# Reshaping a nanobody against a SUKH-4 immunity protein

Our target is the SUKH-4 immunity protein of a toxin-antitoxin system from Actinomycetes.

Target sequence: MPTREQYLELWGEDNTVVPPLAEWRSSFSAPSSAWPEVDLLPLDMSVAFTAYLDGEYELFDQFEVRYEEEGDSQVFVILGKQPGTATNFFALDPDTGIVHLMDPEAVTLEQVNASYAVFMEFLYRFAQFVEADDGEETRPARAEVLEQELRVLDPTAFADREHYWPMLMMLLKGEL

Starting nanobody, numbered sequentially along the chain: EVQLVESGGGLVQAGGSLRLSCVASGITDGLFFMAWYRQPPGNERDWVATILGKITNHADSVKGRFTVSRDNAKNTLYLQMNSLEPEDTATYYCWDPGNRIWGQGTLVTVSS

This is the structural model for those sequences.
């Protein structure tokens, strides 16, 4: 797990925000292992993630998704969004700690990471990879190494090859 | 709503060049994650090039000849195609994976 100093060195103090982890730990059902030790989130990771939101959506807001069957509903917490989209949010499930990619307007949902803690580590390692990028000639081999490391950290992120991280890894490997 | 419109296709002699454009509307934070695909006559759609932030990738069959780029001030994705070959004949599409939308395509015909 990266240290707070390592996160700040990579992203810069002015490009981070502090989520209310203490409130989440105390009020959410998610297991304690879902929470990172470091309380930082990048504001703009221009390749894979942005915390800059459009319109009336606010960072760390809760929103409810209602399912037609059985009257069930589920609450999510907005962590950020996929850059280049209006409402494709990275959303934390407070009951499980799972991070999803979710569009509340299209009512789509896919798992991104098994926990918020591992989502943060994926963001860190992906940002390091992008920062060290040396172009198309070396990128595929470097991406293969990164993918193997990420699969060890969270194999569930790779369960469906059309999900977020597998798609990004295929891009970096020159396969998309 | 997001819409993608390709243009710049046409008939060109082998060895020639074309630049394709894909103009996006309804995008508020710039073009970020975009791709070019092509569909040769009677064949499946093939990946050509991708741009993701500052990262660009090109399929091996076009590497060195084609270059993907963008101009966010114009919300426009480009594909510069040089040293065109008859096997580059296809309908070219732009794709926005994040918004899950395709353009309508622009036809490129390369004559020998």
């Amino acid at each position: 797990m990266p240290t707070r100093e390592q996160y700040l060195e990579l992203w810069g103090e002015d490009n981070t925000v502090v989520p209310p982890l203490a409130e989440w730990r105390s009020s959410f059902s998610a297991p304690s292992s879902a929470w990172p030790e470091v309380d930082l989130l990048p504001l703009d990771m221009s390749v894979a993630f942005t915390a800059y939101l459009d319109g009336e959506y606010e960072l760390f807001d809760q929103f409810e998704v209602r399912y037609e069957e059985e009257g069930d509903s589920q609450v999510f917490v907005i962590l950020g969004k996929q850059p280049g989209t209006a409402t494709n949010f990275f959303a934390l499930d407070p009951d499980t700690g799972i991070v999803h990619l979710m569009d509340p307007e299209a009512v789509t949902l896919e798992q991104v990471n098994a926990s918020y803690a591992v989502f943060m580590e994926f963001l860190y390692r992906f940002a390091q990879f992008v920062e060290a990028d040396d172009g198309e000639e070396t990128r595929p081999a470097r991406a293969e190494v990164l993918e193997q490391e990420l699969r060890v950290l969270d194999p569930t992120a790779f369960a469906d090859r059309e999900h977020y991280w597998p798609m990004l890894m295929m891009l970096l490997k020159g396969e998309l | 709503e997001v819409q993608l419109v390709e243009s710049g296709g046409g008939l060109v002699q082998a060895g020639g060049s074309l630049r394709l454009s894909c103009v996006a509307s309804g995008i508020t934070d710039g073009l970020f994650f975009m791709a070019w695909y092509r569909q040769p006559p009677g064949n499946e759609r093939d990946w050509v090039a991708t741009i993701l932030g500052k990262i660009t990738n090109h399929a091996d069959s076009v590497k060195g000849r084609f270059t993907v780029s963008r101009d966010n001030a114009k919300n426009t994705l480009y594909l510069q195609m040089n040293s065109l070959e008859p096997e580059d004949t296809a309908t070219y599409y732009c794709w926005d994976p994040g918004n899950r939308i395709w353009g309508q395509g622009t036809l490129v015909t390369v004559s020998s």

Every structure and binding effect here is predicted by computer rather than measured.

## The target's hydrophobic patch and its rim

We begin with F33W + P97W, and in this variant the predicted interaction with the target is strengthened. In the binder's CDR1, Phe33 rests against target Leu171, while tryptophan also reaches Tyr164, Met167 and Leu168. In CDR3, Pro97 has no lasting partner, but Trp97 meets target Met167 and Leu176. Covering more of this greasy, mostly helical patch probably helps, though we cannot divide the credit. This variant becomes the parent, the design we build on and compare against.

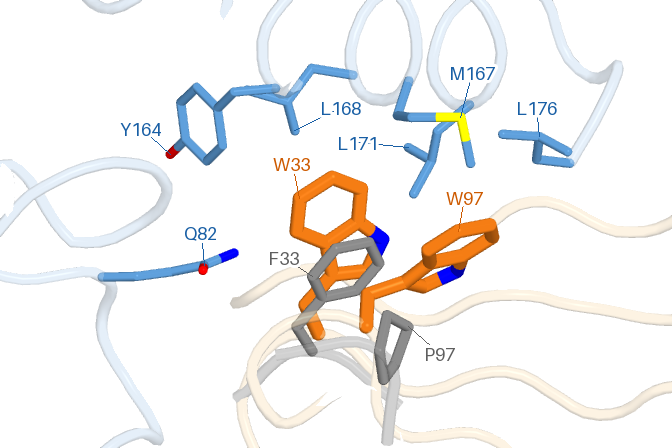
F33W + P97W near target Tyr164, Met167, Leu168, Leu171 and Leu176, with old side chains gray, new ones orange and target residues blue. Here and below, any dashes link polar atoms that lie close in one sampled model; the text counts only contacts that most of the models share.

Next, G30R + G53K likely disfavors complex formation, and strongly. The binder's two glycines only graze target Gly84 and Val47, respectively. Arg30 finds no stable partner, and Lys53 leans on target Ser46. Meanwhile, binder Leu52 loses target Leu168, and binder Trp97 loses target Leu176. Perhaps long, charged side chains unsettle loops that need glycine's compactness.

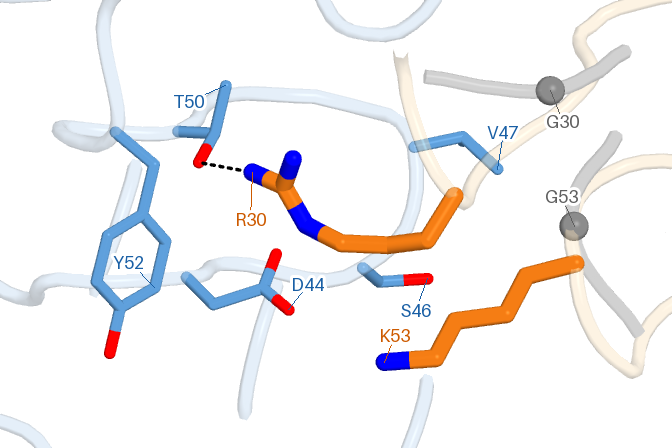
G30R + G53K, with target Asp44, Ser46 and Val47.

When we model N57T, the complex is essentially unaffected. The binder's Asn57, in CDR2, hydrogen-bonds to target Arg139 and the backbone of Leu171, whereas threonine only skims that area. You might expect a penalty, and the contacts don't explain its absence. We keep Asn57.

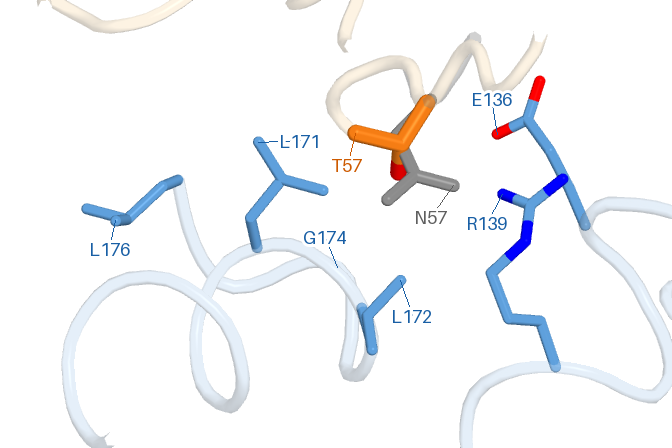
N57T beside target Glu136, Arg139 and Leu171.

Now take L52T + I55Y + R100F and its predicted consequence for complex formation: a large loss. Binder Leu52 touches target Val47, Leu168 and Leu171, but threonine retains only Val47. Tyrosine at binder position 55 keeps target Arg139 and trades Val130 for Asp133 and Leu172. Phe100 gives up a salt bridge to target Glu110. A polar group in the hydrophobic patch is a plausible cause, but these mutations come together.

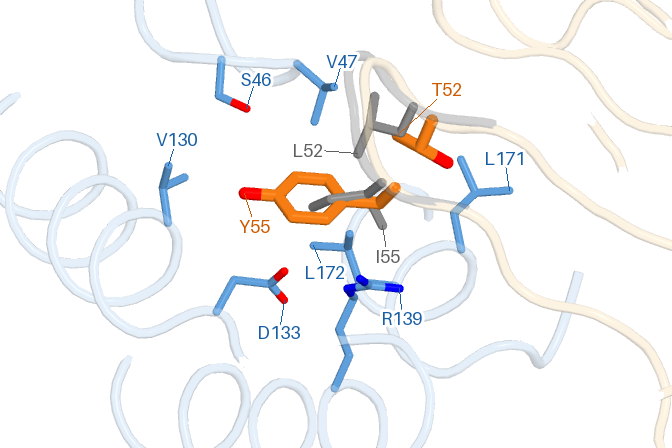
L52T + I55Y among target Val47, Val130, Asp133, Arg139 and Leu172.

With the parent as the baseline, I55N + W97F + N99Y lowers predicted affinity. Binder Asn55 keeps target Arg139 but loses Val130. Phe97 keeps target Met167 and exchanges Leu176 for Tyr164 and Leu171. Tyr99 hydrogen-bonds to the target backbone at Ala86 instead of Gly84. Despite some new contacts elsewhere, binder Asp29 and Trp47 lose their bonds to the target backbone, which may contribute to the decline.

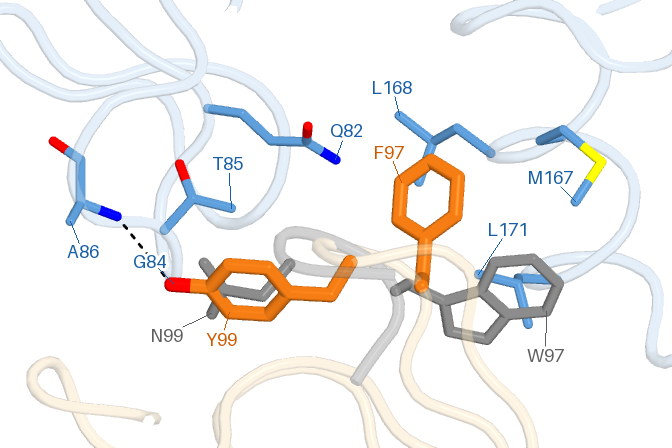
W97F + N99Y near target Gly84, Thr85, Ala86, Met167 and Leu171.

## Around the target's Gly84 loop

In the G98H variant, the modeled interaction is weakened. Gly98 in the binder's CDR3 uses its backbone to hydrogen-bond with target Asn88. Histidine loses that link, although it bonds to target Gln82 and the backbone of Pro83 and lies against Thr85. The new contacts apparently cannot replace the backbone fit that glycine allows.

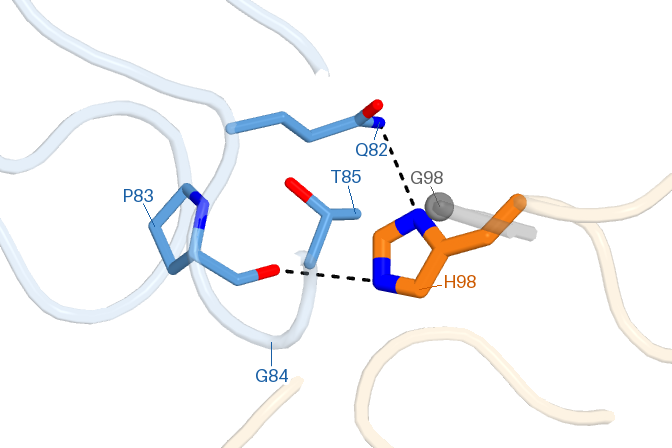
G98H beside target Gln82, Pro83, Gly84 and Thr85.

D29Y likely leaves complex formation about where it is. The binder's Asp29, in CDR1, forms a salt bridge with target Lys81 and a hydrogen bond to the backbone of Gly84. Tyrosine instead lies along target Gly84, Thr85 and Ala86. Surface contact seems to compensate for the lost polar bonds, and the parent keeps its aspartate.

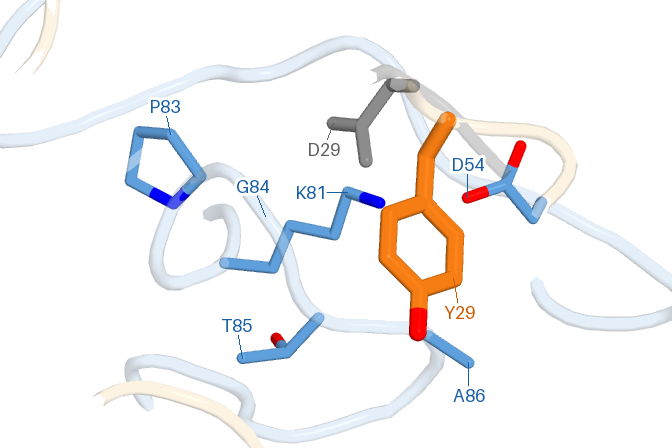
D29Y with target Lys81, Gly84, Thr85 and Ala86.

When R100S is modeled, the complex is stabilized. Arg100 in the binder's CDR3 makes a salt bridge with target Glu110, while serine has no persistent contact at all. The contacts don't explain the gain, though in general an exposed salt bridge may not repay the cost of desolvating and immobilizing an arginine. We carry Ser100 forward in the new parent.

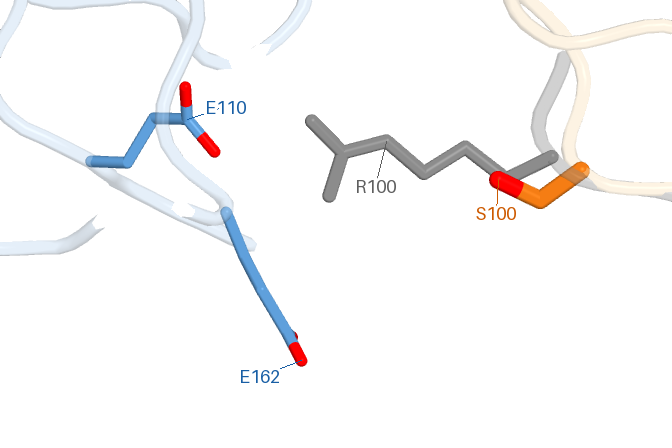
R100S with target Glu110 and Glu162.

## Target Val47, Leu171 and the polar edge

Consider L52M + D96F and its expected effect on complex formation: a large loss. Binder Met52 keeps leucine's contacts with target Val47, Leu171 and Leu172 and adds Leu168. In CDR3, Phe96 reaches target Gly84 and Thr85, where aspartate has no regular partner. But among other shifts, binder Asn99 loses its bond to the backbone of target Gly84, and binder Trp33 loses target Tyr164. The new side chains may displace their neighbors, though neither can be blamed alone.

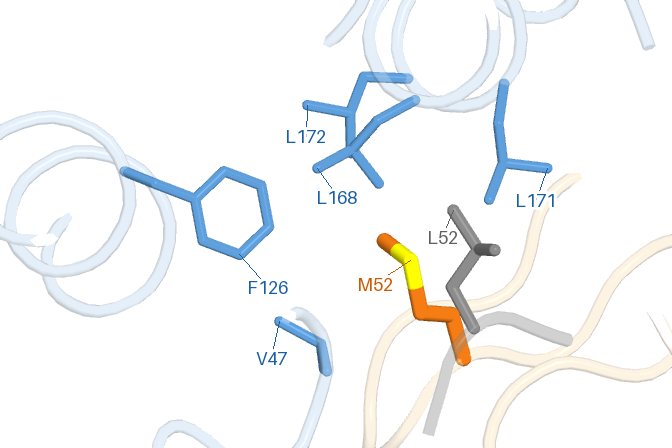
L52M among target Val47, Phe126, Leu168, Leu171 and Leu172.

Against the parent, W33V + L52V + T56D raises predicted affinity. Binder Val33 gives up tryptophan's hydrogen bond to the backbone of target Val47 and its contacts with Tyr164 and Leu168. Binder Val52 lets go of target Leu172. Both valines sit against target Val47 and Leu171, while binder Trp97 picks up target Tyr164 and releases Leu176. Binder Asp56 preserves threonine's backbone bond to target Arg139, despite lying near the like charge of Glu136.

One reading is that compact side chains let the surfaces settle together, but no mutation is isolated here. All three enter the new parent.

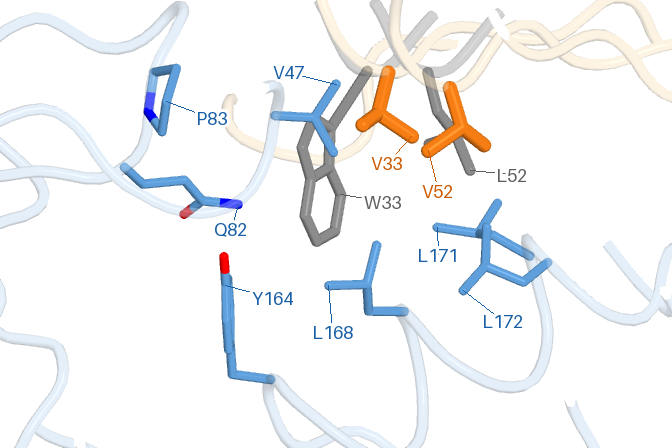
W33V + L52V near target Val47, Tyr164, Leu168 and Leu171.

In the G30W + D56S variant, the predicted interaction is greatly weakened. Binder Ser56 keeps the backbone bond to target Arg139 and removes the apparent repulsion with Glu136. Trp30 replaces glycine's faint touch on target Gly84 with no lasting contact. These contacts hardly explain such a drop. Notice, though, that both variants replacing binder Gly30 fare badly, which hints that the loop needs glycine, although each carries a second mutation.

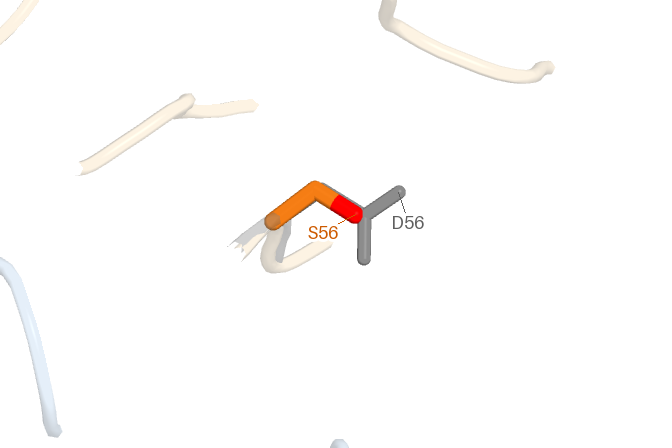
D56S on the binder, with no target residue close enough to be drawn.

V33D likely disfavors complex formation. The binder's valine nestles against target Val47 and Leu171, whereas aspartate leaves both and only brushes Gln82. Binder Trp47 and Thr50 also lose their hydrogen bonds to the backbone of target Leu176. Phenylalanine, tryptophan and valine all reach the hydrophobic patch from this position, so the likely trouble is placing a charge against it.

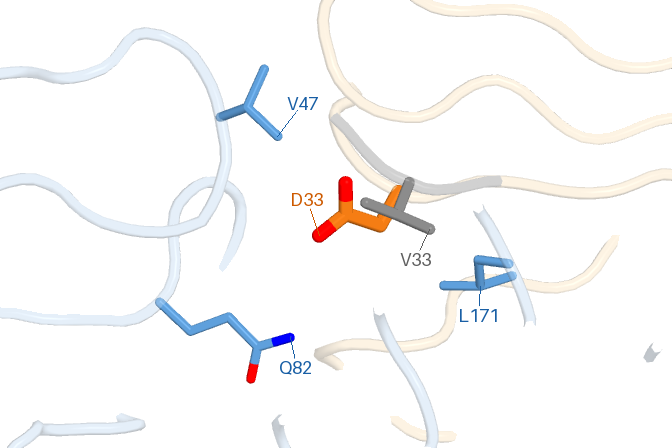
V33D beside target Val47, Gln82 and Leu171.

When we model V52L + H58Y + W97F, the complex is destabilized. Binder Leu52 keeps target Val47 but swaps Leu171 for Leu172. Tyr58, in CDR2, loses the backbone and side-chain hydrogen bonds that histidine makes to target Glu136. Phe97 touches the same target residues as tryptophan. The bonds to the backbone of target Leu176 vanish here too, so lost hydrogen bonding is a reasonable suspect, though we cannot single out a mutation.

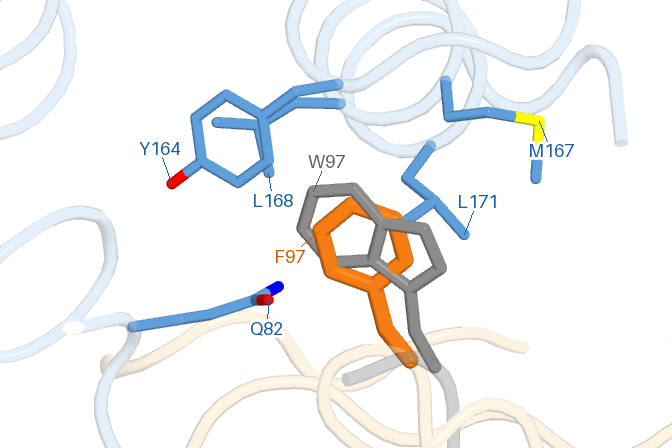
W97F against target Tyr164, Met167, Leu168 and Leu171.

## The target's loop from Gln82 to Asn88

Here is I27T and its computed consequence for complex formation: a loss. At this CDR1 position, isoleucine and threonine both make only glancing contact with target Gly84, so the interface offers no explanation. Isoleucine may help support the binder's own loop.

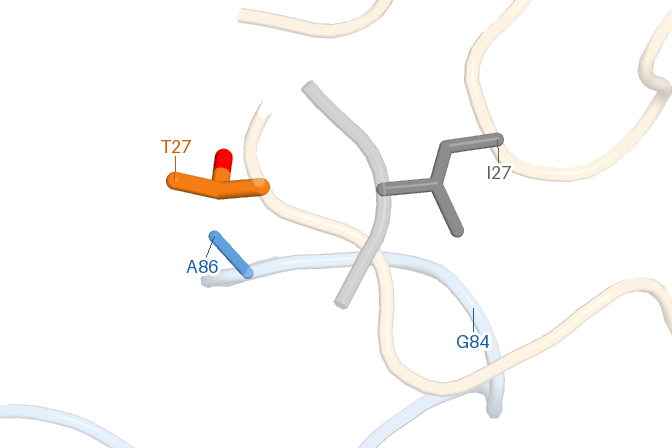
I27T near target Gly84 and Ala86.

Relative to the parent, G98D sharply lowers predicted affinity. The binder's backbone bond to target Asn88 disappears, and aspartate merely skirts Gln82, Pro83 and Asn88. Farther away, binder Trp47 and Thr50 lose their bonds to target Leu176. Histidine and aspartate differ chemically, yet both break the same link, which suggests that position 98 has little tolerance for a side chain.

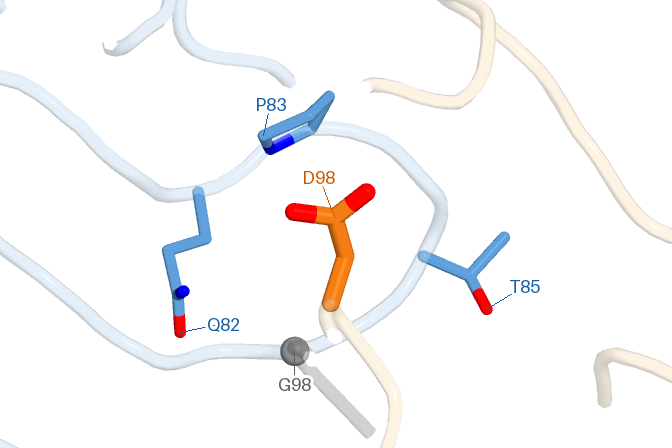
G98D beside target Gln82, Pro83 and Thr85.

## The whole interface

The best design carries F33V + L52V + T56D + P97W + R100S. It is predicted to bind far better than the starting nanobody, and its interface is modeled with confidence.

Final sequence: EVQLVESGGGLVQAGGSLRLSCVASGITDGLFVMAWYRQPPGNERDWVATIVGKIDNHADSVKGRFTVSRDNAKNTLYLQMNSLEPEDTATYYCWDWGNSIWGQGTLVTVSS

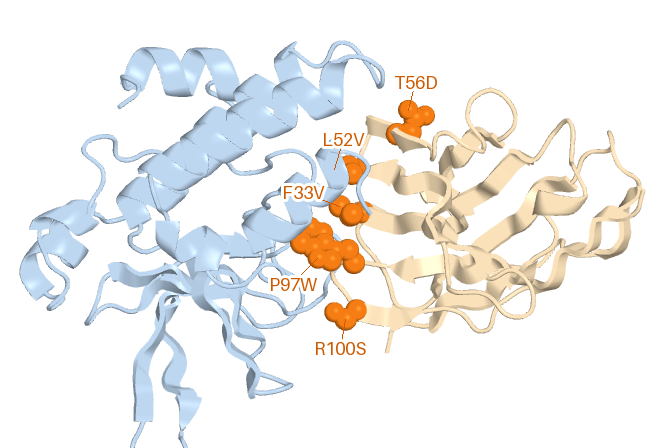
The whole final complex, with the target pale blue, the binder pale orange and side chains that differ from the start as orange spheres.

So what does this target want? The predictions favor hydrophobic cover for its helical patch and nearby Val47. Binder Trp97 spans target Tyr164, Met167, Leu168 and Leu171, while compact valines at binder positions 33 and 52 meet target Val47 and Leu171. Remember that these choices emerge from combined mutations.

Around that core, the favored design holds polar anchors. In CDR2, the backbone of Asp56 and the neighboring Asn57 engage target Arg139, and His58 engages target Glu136. Binder Trp47 and Thr50 bond to the backbone of target Leu176, and binder Asp29 and Asn99 to that of target Gly84. There is some latitude, since tyrosine at 29 and threonine at 57 each make little difference.

Finally, the predictions favor a binder with glycine at 98 for the backbone bond to target Asn88, isoleucine over threonine at 27, and serine over arginine at 100. They argue against a negative charge at 33 and, more tentatively, against bulk at 30. They also caution against adding contacts at the expense of the hydrogen bonds that hold CDR3 in place.